The target is an ester cyclase from Ahniella affigens. Its binding site combines a largely nonpolar patch of helix and loop with the polar edge of a strand and its adjoining turn.

Target sequence: MKTQSRWSHTLKRMLATCLAILGIGGMPCPGSASDHILEQNKALVRQVYEQGLSRGEFKVPYTSDFIGHGGNRTFDHAAGLAEAKGFRTAFPDLEARVDLILAEGDLVSARWTATGTNTGAAMGIPATGKRVQISGTAVFRIQDGAIAEEWTSGDNLGLMRQLGLLPAALTTPSPKEAAQR

Starting binder: SDEREEALAALIDFLKKGRLELFVWFLSTTSPFDKDQYQKLIEAAEKKKRQSPSQAEELEAIIEYLRKLKESQ

Predicted complex (target, then binder):
Amino acid sequence: MKTQSRWSHTLKRMLATCLAILGIGGMPCPGSASDHILEQNKALVRQVYEQGLSRGEFKVPYTSDFIGHGGNRTFDHAAGLAEAKGFRTAFPDLEARVDLILAEGDLVSARWTATGTNTGAAMGIPATGKRVQISGTAVFRIQDGAIAEEWTSGDNLGLMRQLGLLPAALTTPSPKEAAQR
Amino acid sequence: SDEREEALAALIDFLKKGRLELFVWFLSTTSPFDKDQYQKLIEAAEKKKRQSPSQAEELEAIIEYLRKLKESQ
């Protein structure tokens, strides 16, 4: 039933008038709503490390089409969770903290530090008994209060070095260092 | 380049020692190598496969994965 474009024009005029009037004093402030969402998003990402990795409390929601990126691979939520649990098994005293966290739009960037003692075996890592400290970064895209995408990078070469799992040839002086003899 | 060469050397050593789960995990976290570097990994995996029949199935899967990575470069 169209009484037709007249209703449409009337509604448009009312909305335009309301927006103009309320823009002076009645409109919600976009910056205020945006700031609240950014704080919620940062809290969500902090929980990934400080409750998830550190305590095994993996309660942060992920979208059903989540995709993670790291190095030579993409991964889904189940694969990322399995890796996190593997680290907790290899390092039962794992502690991860967020050192820096920033949010803009639907993105959150975090720098994290993790420590632990390798008293377990998991992910092909033997129980070396060594204590490690590794830092990394990740960027997350948040969609409606859930993690939709992640780009992650940790110092995994440094991890292998601290665990003593690099070959002996890598402890030989570089050609530059050798030349100084 | 020093870290890239260190990662490559570590991956080759993991293959030589038959640490295949560690190899796959560590490889998945590295930045892409060039075609020659992936070829070195393929050759190391093929050599290990000939030496270790008990790991042949896993090493064949690793070789197939490395070939895909090499082709994407």
């Amino acid at each position: 039933m169209k009484t037709q474009s007249r209703w449409s024009h009337t509604l448009k005029r009312m909305l335009a008038t309301c927006l103009a009037i309320l823009g002076i004093g009645g409109m919600p402030c976009p910056g205020s709503a945006s700031d609240h969402i950014l704080e919620q998003n940062k809290a969500l990402v902090r929980q990934v490390y400080e409750q998830g990795l550190s305590r095994g409390e993996f309660k942060v929601p992920y979208t059903s089409d989540f995709i993670g990126h790291g190095g030579n691979r993409t991964f889904d939520h189940a694969a990322g969770l399995a890796e996190a649990k593997g680290f907790r098994t290899a390092f039962p005293d794992l502690e991860a903290r967020v050192d820096l966290i920033l949010a803009e739009g639907d993105l959150v960037s975090a720098r994290w530090t993790a420590t632990g003692t390798n008293t377990g075996a998991a992910m092909g890592i033997p129980a070396t008994g060594k204590r490690v400290q590794i830092s990394g970064t990740a960027v997350f895209r948040i969609q409606d209060g859930a993690i939709a995408e992640e780009w992650t990078s940790g110092d995994n070469l440094g991890l292998m070095r601290q665990l003593g799992l690099l070959p002996a040839a890598l402890t030989t002086p570089s050609p530059k260092e050798a030349a100084q003899r | 380049s020093d870290e890239r060469e260190e990662a490559l050397a570590a991956l080759i050593d993991f293959l030589k020692k038959g640490r295949l789960e560690l190899f796959v995990w560590f490889l998945s976290t590295t930045s892409p190598f060039d075609k020659d570097q992936y070829q070195k990994l393929i050759e190391a995996a093929e050599k290990k496969k000939r030496q270790s029949p008990s790991q042949a199935e896993e090493l064949e899967a690793i070789i197939e994965y490395l070939r895909k990575l090499k082709e994407s470069q």

Structures and binding effects here, however believable, come from computation and have not been measured.

The binder's first helix lies along target L157, M160, P167 and L170. Its second covers target F87, M123, G124, N156 and M160, then leads into a loop beside target N72. Below, residues numbered 70 or higher are the target's and the rest are the binder's. Each round is compared with the working design, the best so far.

## Round 1

L22→E/S28→T is computed to be strongly unfavorable, and the binder can no longer be placed reliably. L22 originally rests against target G124 and M160, where a carboxylate would plausibly be costly to bury. Threonine also adds a branch where S28 makes a backbone hydrogen bond with N72, so either change could be responsible.

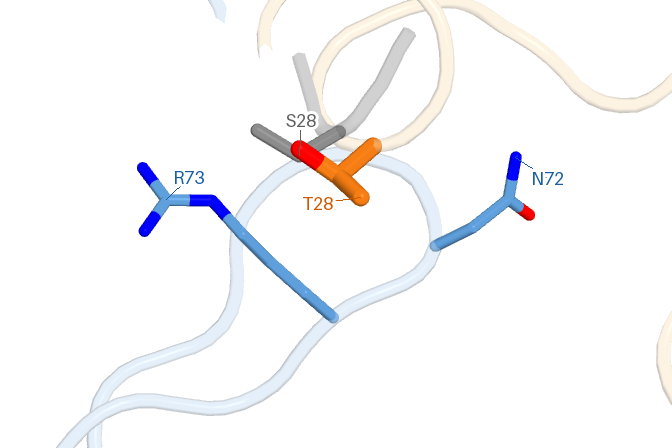
S28→T near target N72 and R73, with the old side chain gray, the new one orange and target residues blue. Only one of the repeated predictions is pictured each time, with dashes for its possible hydrogen bonds; the text counts only contacts that most of the models share.

## Round 2

E6→V ranks about level with the working design and is not kept. Valine retains the contacts with target L157 and L170 but gives up the salt bridge to R161, suggesting that this charge pair is dispensable.

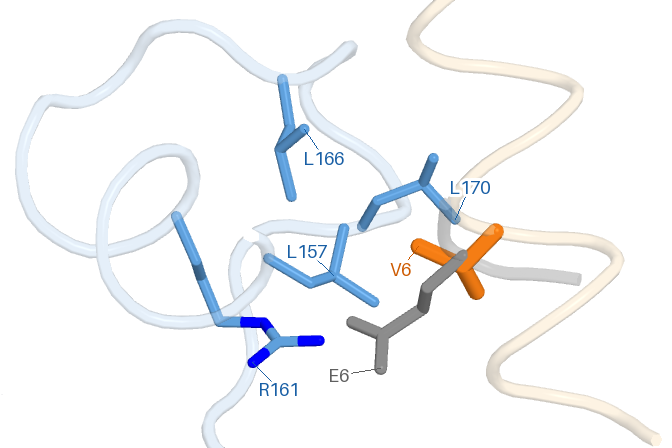
E6→V with target L157, R161, L166 and L170.

## Round 3

The predicted effect of E3→W/T30→H is negative. Despite its size, tryptophan only grazes target L157, which glutamate lies against. Histidine keeps the backbone bonds to N72 but lacks threonine's side-chain bond. Along the second helix, W25 leaves M160, while S28 gains a backbone bond with R73. Neither change can be singled out.

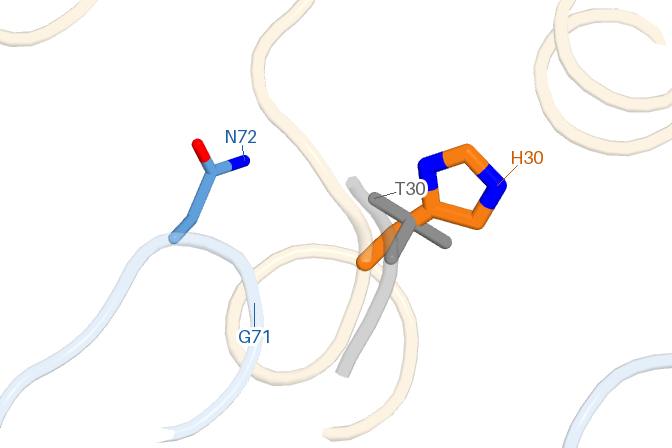
T30→H beside target G71 and N72.

## Round 4

A10→G/T29→S ranks lower. Without threonine's methyl group, position 29 only brushes target N156 and G71, and glycine loses alanine's faint contact with L170. Thinner packing may explain the drop, as may glycine's tendency to loosen a helix.

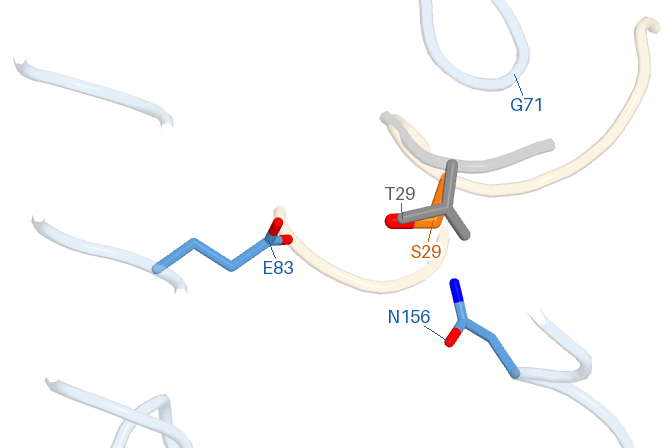
T29→S with target G71, E83 and N156.

## Round 5

D13→Y/E21→Y has a strongly negative predicted effect and yields no dependable binding arrangement. In the working design, D13 meets target P167, and E21 lies over M123 and G124. A bulky ring may fit poorly at one of these loops, but this pair cannot show which.

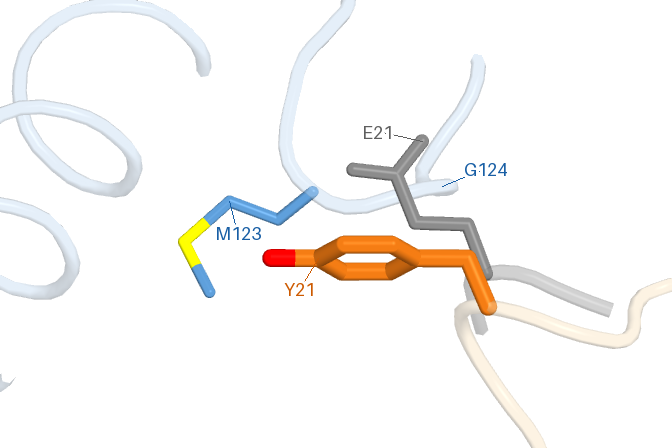
E21→Y by target M123 and G124.

## Round 6

A10→L/D13→T ranks far lower. Leucine reaches target M160, L166 and L170, where alanine has only slight contacts nearby, and threonine stays against P167. However, F14 loses M160 and E6 loses L170. The leucine may be displacing its neighbors more than filling empty space.

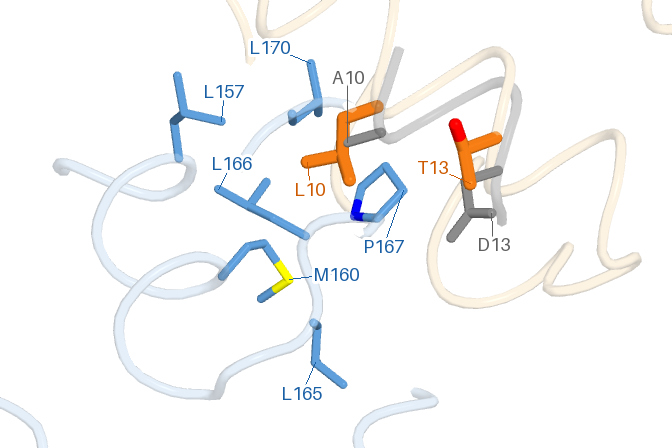
A10→L/D13→T among target L157, M160, L165, L166, P167 and L170.

## Round 7

A9→I/T30→Q is computed to be favorable and becomes the working design. Isoleucine offers target L170 more nonpolar surface than alanine, a plausible source of the gain. Glutamine keeps the backbone-to-backbone bond with N72, although threonine's other bonds to it disappear, as does the one from Y38. E6 also leaves L157. The credit cannot be divided between the changes, but the full hydrogen-bond network around N72 appears unnecessary.

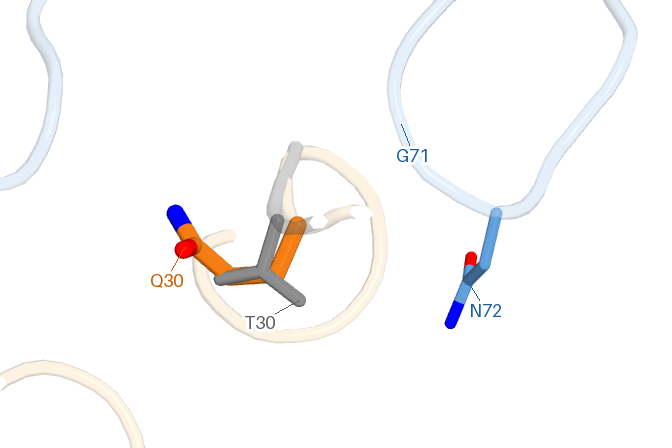
T30→Q next to target G71 and N72.

## Round 8

For E6→R/F26→M, the predicted effect is strongly negative. Arginine trades the salt bridge with target R161 for a hydrogen bond to the L170 backbone, bringing like charges close together. Methionine reaches the same N156, L157 and M160 as phenylalanine, but without a rigid ring. Repulsion, poorer packing or both could be involved.

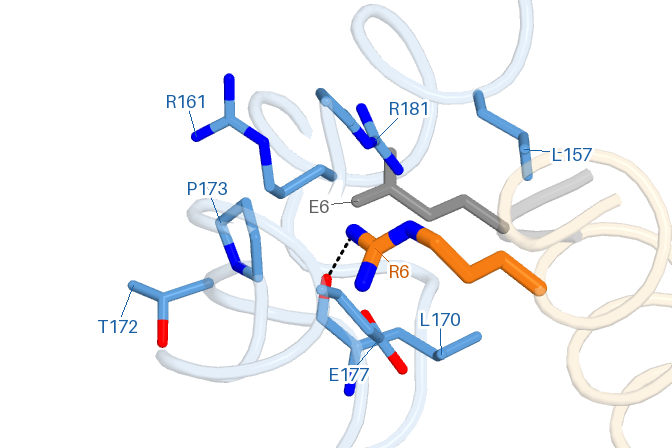
E6→R with target L157, R161, L170, T172, P173, E177 and R181.

## Round 9

D13→L ranks lower. Leucine adds target L166 to aspartate's contact with P167, while I9 picks up P167 and F14 picks up L165. The contacts do not explain the decline, and they show that broader nonpolar coverage is not automatically rewarded.

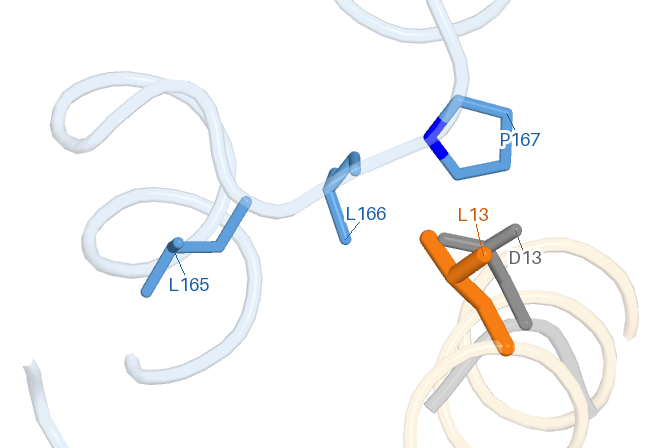
D13→L against target L165, L166 and P167.

## Round 10

E3→K/P32→H is computed to be roughly neutral and is set aside. Lysine only skims target L157, histidine takes over proline's contact with N72, and Q30 gains a backbone bond to N72. Both positions seem tolerant, unless their effects cancel.

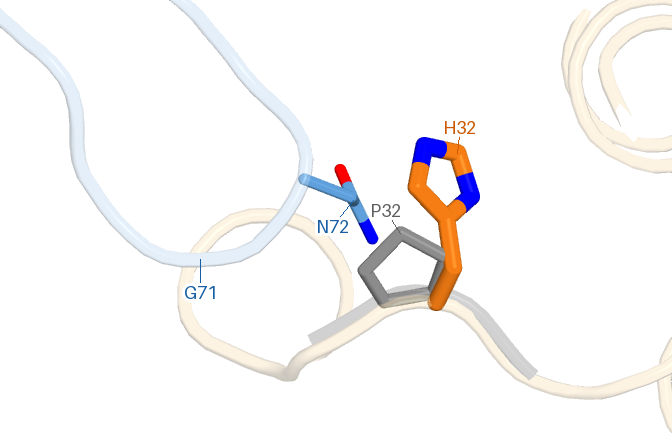
P32→H near target G71 and N72.

## Round 11

A10→W/W25→T is computed to be strongly unfavorable, leaving the binder's position uncertain. W25 in the working design hydrogen-bonds to target E83 and spreads over F87, N156 and M160, a span threonine is too small to cover. Tryptophan at position 10 could also crowd the first helix against the target, so the cause is unresolved.

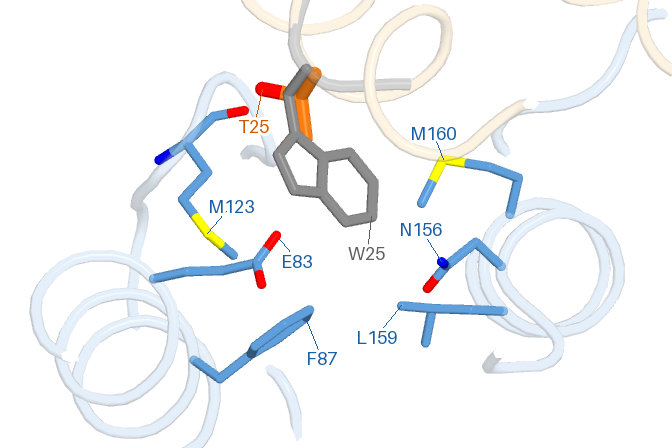
W25→T laid onto the earlier design's pose, with target E83, F87, M123, N156, L159 and M160.

## Round 12

On its own, F26→L ranks far lower. Leucine keeps target N156 but loses L157 and M160, and new hydrogen bonds from E21 to the G124 backbone and from T29 to N156 do not compensate. Phenylalanine's reach and flat face probably let it span this stretch of target helix.

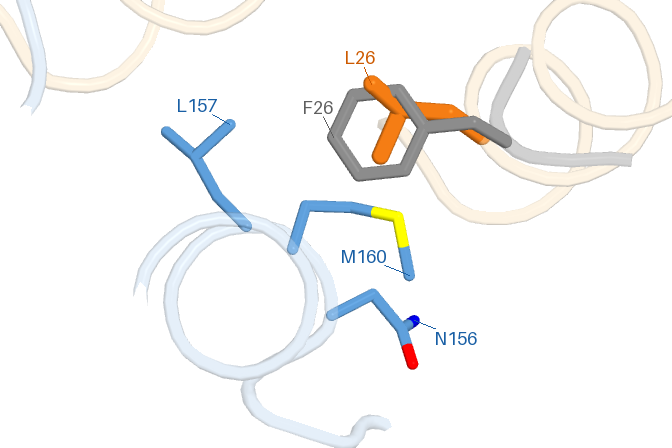
F26→L facing target N156, L157 and M160.

## Round 13

E21→D/F26→W has a strongly negative predicted effect, with no trustworthy model of the complex. Aspartate shortens the side chain lying over target M123 and G124, and tryptophan may be too large for phenylalanine's place against N156, L157 and M160. Aromatic character at position 26 is not enough to sustain this pair.

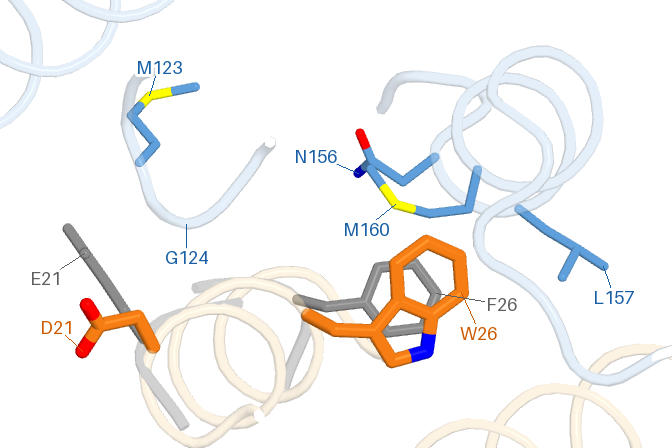
E21→D/F26→W with target M123, G124, N156, L157 and M160.

## Round 14

F26→M, this time alone, is computed to be strongly unfavorable. Methionine holds target L157 and M160 but loses N156, and L22 slips off G124. Added hydrogen bonds from S28, T29 and Q30 do not make up for it. Together with the leucine result, this suggests that phenylalanine's shape matters beyond its hydrophobicity. This change could also account for round 8 by itself.

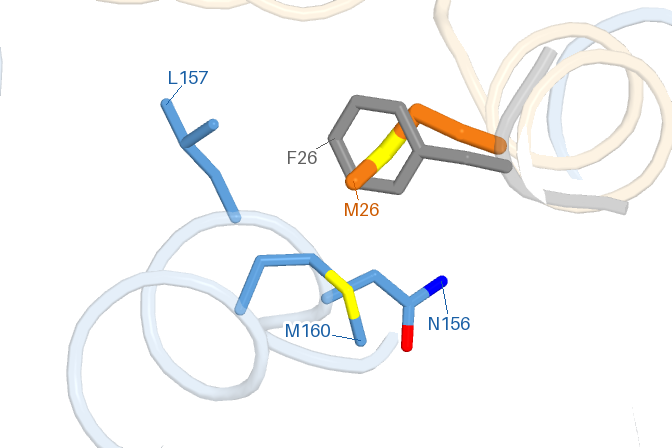
F26→M alongside target N156, L157 and M160.

## Round 15

Y65→K ranks higher and joins the working design. Tyrosine, in the binder's fourth helix, only grazes target N72, and lysine makes no lasting target contact. Q30 gains a backbone bond to N72, but that bond also appears in lower-ranking variants. The benefit may be indirect, perhaps through the binder's own fold or surface charge.

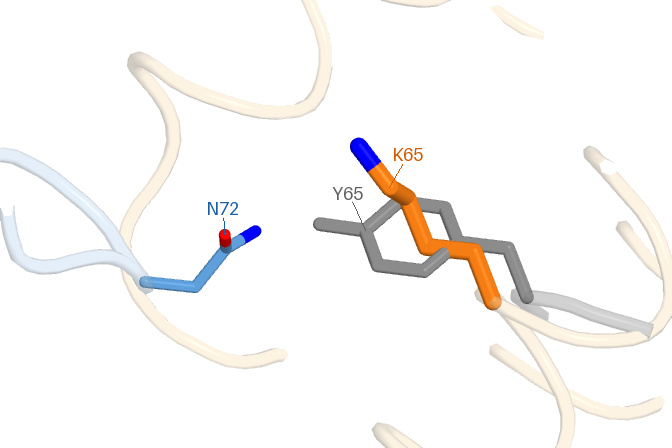
Y65→K with target N72.

## Round 16

The predicted effect of D13→Y/W25→F is about neutral, so the working design stands. Tyrosine adds target L166 to the P167 contact, and F14 gains L165. Phenylalanine keeps F87 and M123 but loses N156, M160 and the hydrogen bond to E83. A smaller aromatic may suffice here, or the two changes may offset each other. Tolerance of Y13 also hints that E21→Y was the trouble in round 5, though the background differs.

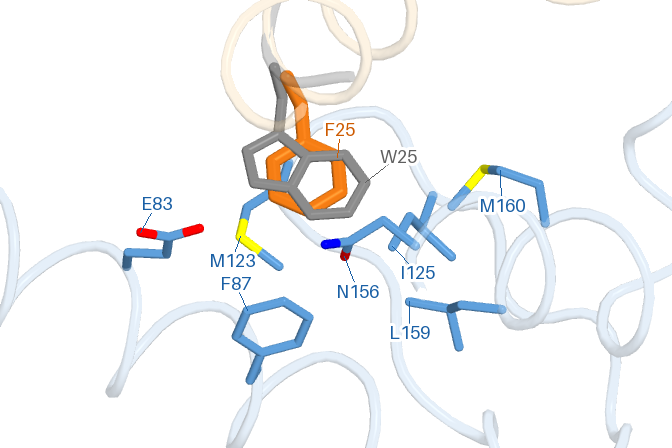
W25→F amid target E83, F87, M123, I125, N156, L159 and M160.

## Round 17

E3→S leaves the ranking essentially unchanged and is not adopted. Both side chains merely brush target L157, as expected of a peripheral position. A new hydrogen bond from E21 to the G124 backbone brings no evident gain.

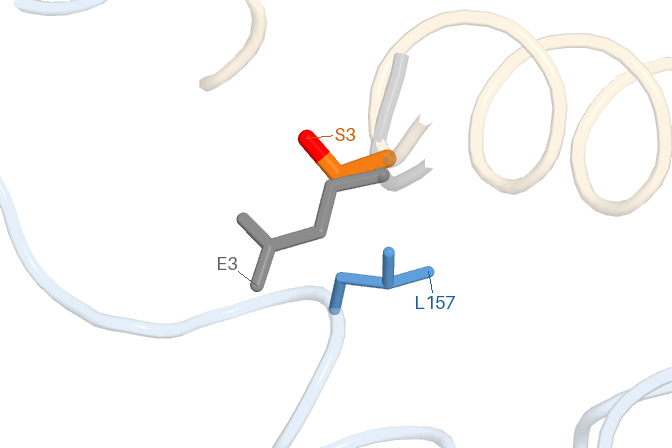
E3→S near target L157.

## What the predictions favor

The best design carries A9→I/T30→Q/Y65→K. It ranks far higher than the start, and its interface is predicted with confidence.

Final binder: SDEREEALIALIDFLKKGRLELFVWFLSTQSPFDKDQYQKLIEAAEKKKRQSPSQAEELEAIIEKLRKLKESQ

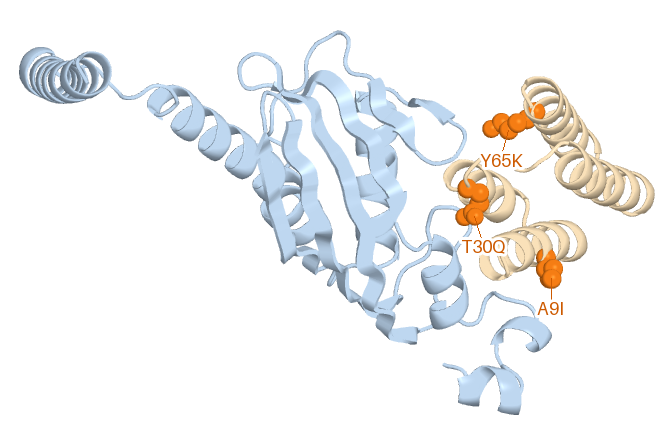
The whole final complex, with the target pale blue, the binder pale orange and side chains that differ from the start as orange spheres.

The predictions favor a nonpolar core on the binder's second helix. The clearest requirement is phenylalanine at position 26, against target N156, L157 and M160, since leucine and methionine each rank far lower. Position 25 appears to need an aromatic ring over F87 and M123, though its bond to E83 may be optional. L22 and F14 complete the cover of M160. E21 and T29 flank this core and are best retained, although they were only changed in pairs.

At the polar edge, the favored design holds target N72 through the backbones of L27 and Q30, with S28 against R73. Isoleucine at 9 beside L170 and glutamine at 30 are favored together, and lysine is preferred to tyrosine at 65, away from the main contacts. Position 3 accepts serine, and position 6 can do without its salt bridge.

Changes to avoid include replacing F26 and putting leucine at 13. Less certainly, the predictions argue against a charge at 22, a small residue at 25 and any departure from alanine at 10. Extra contacts around the rim are not predicted to make up for a poorer fit in the core.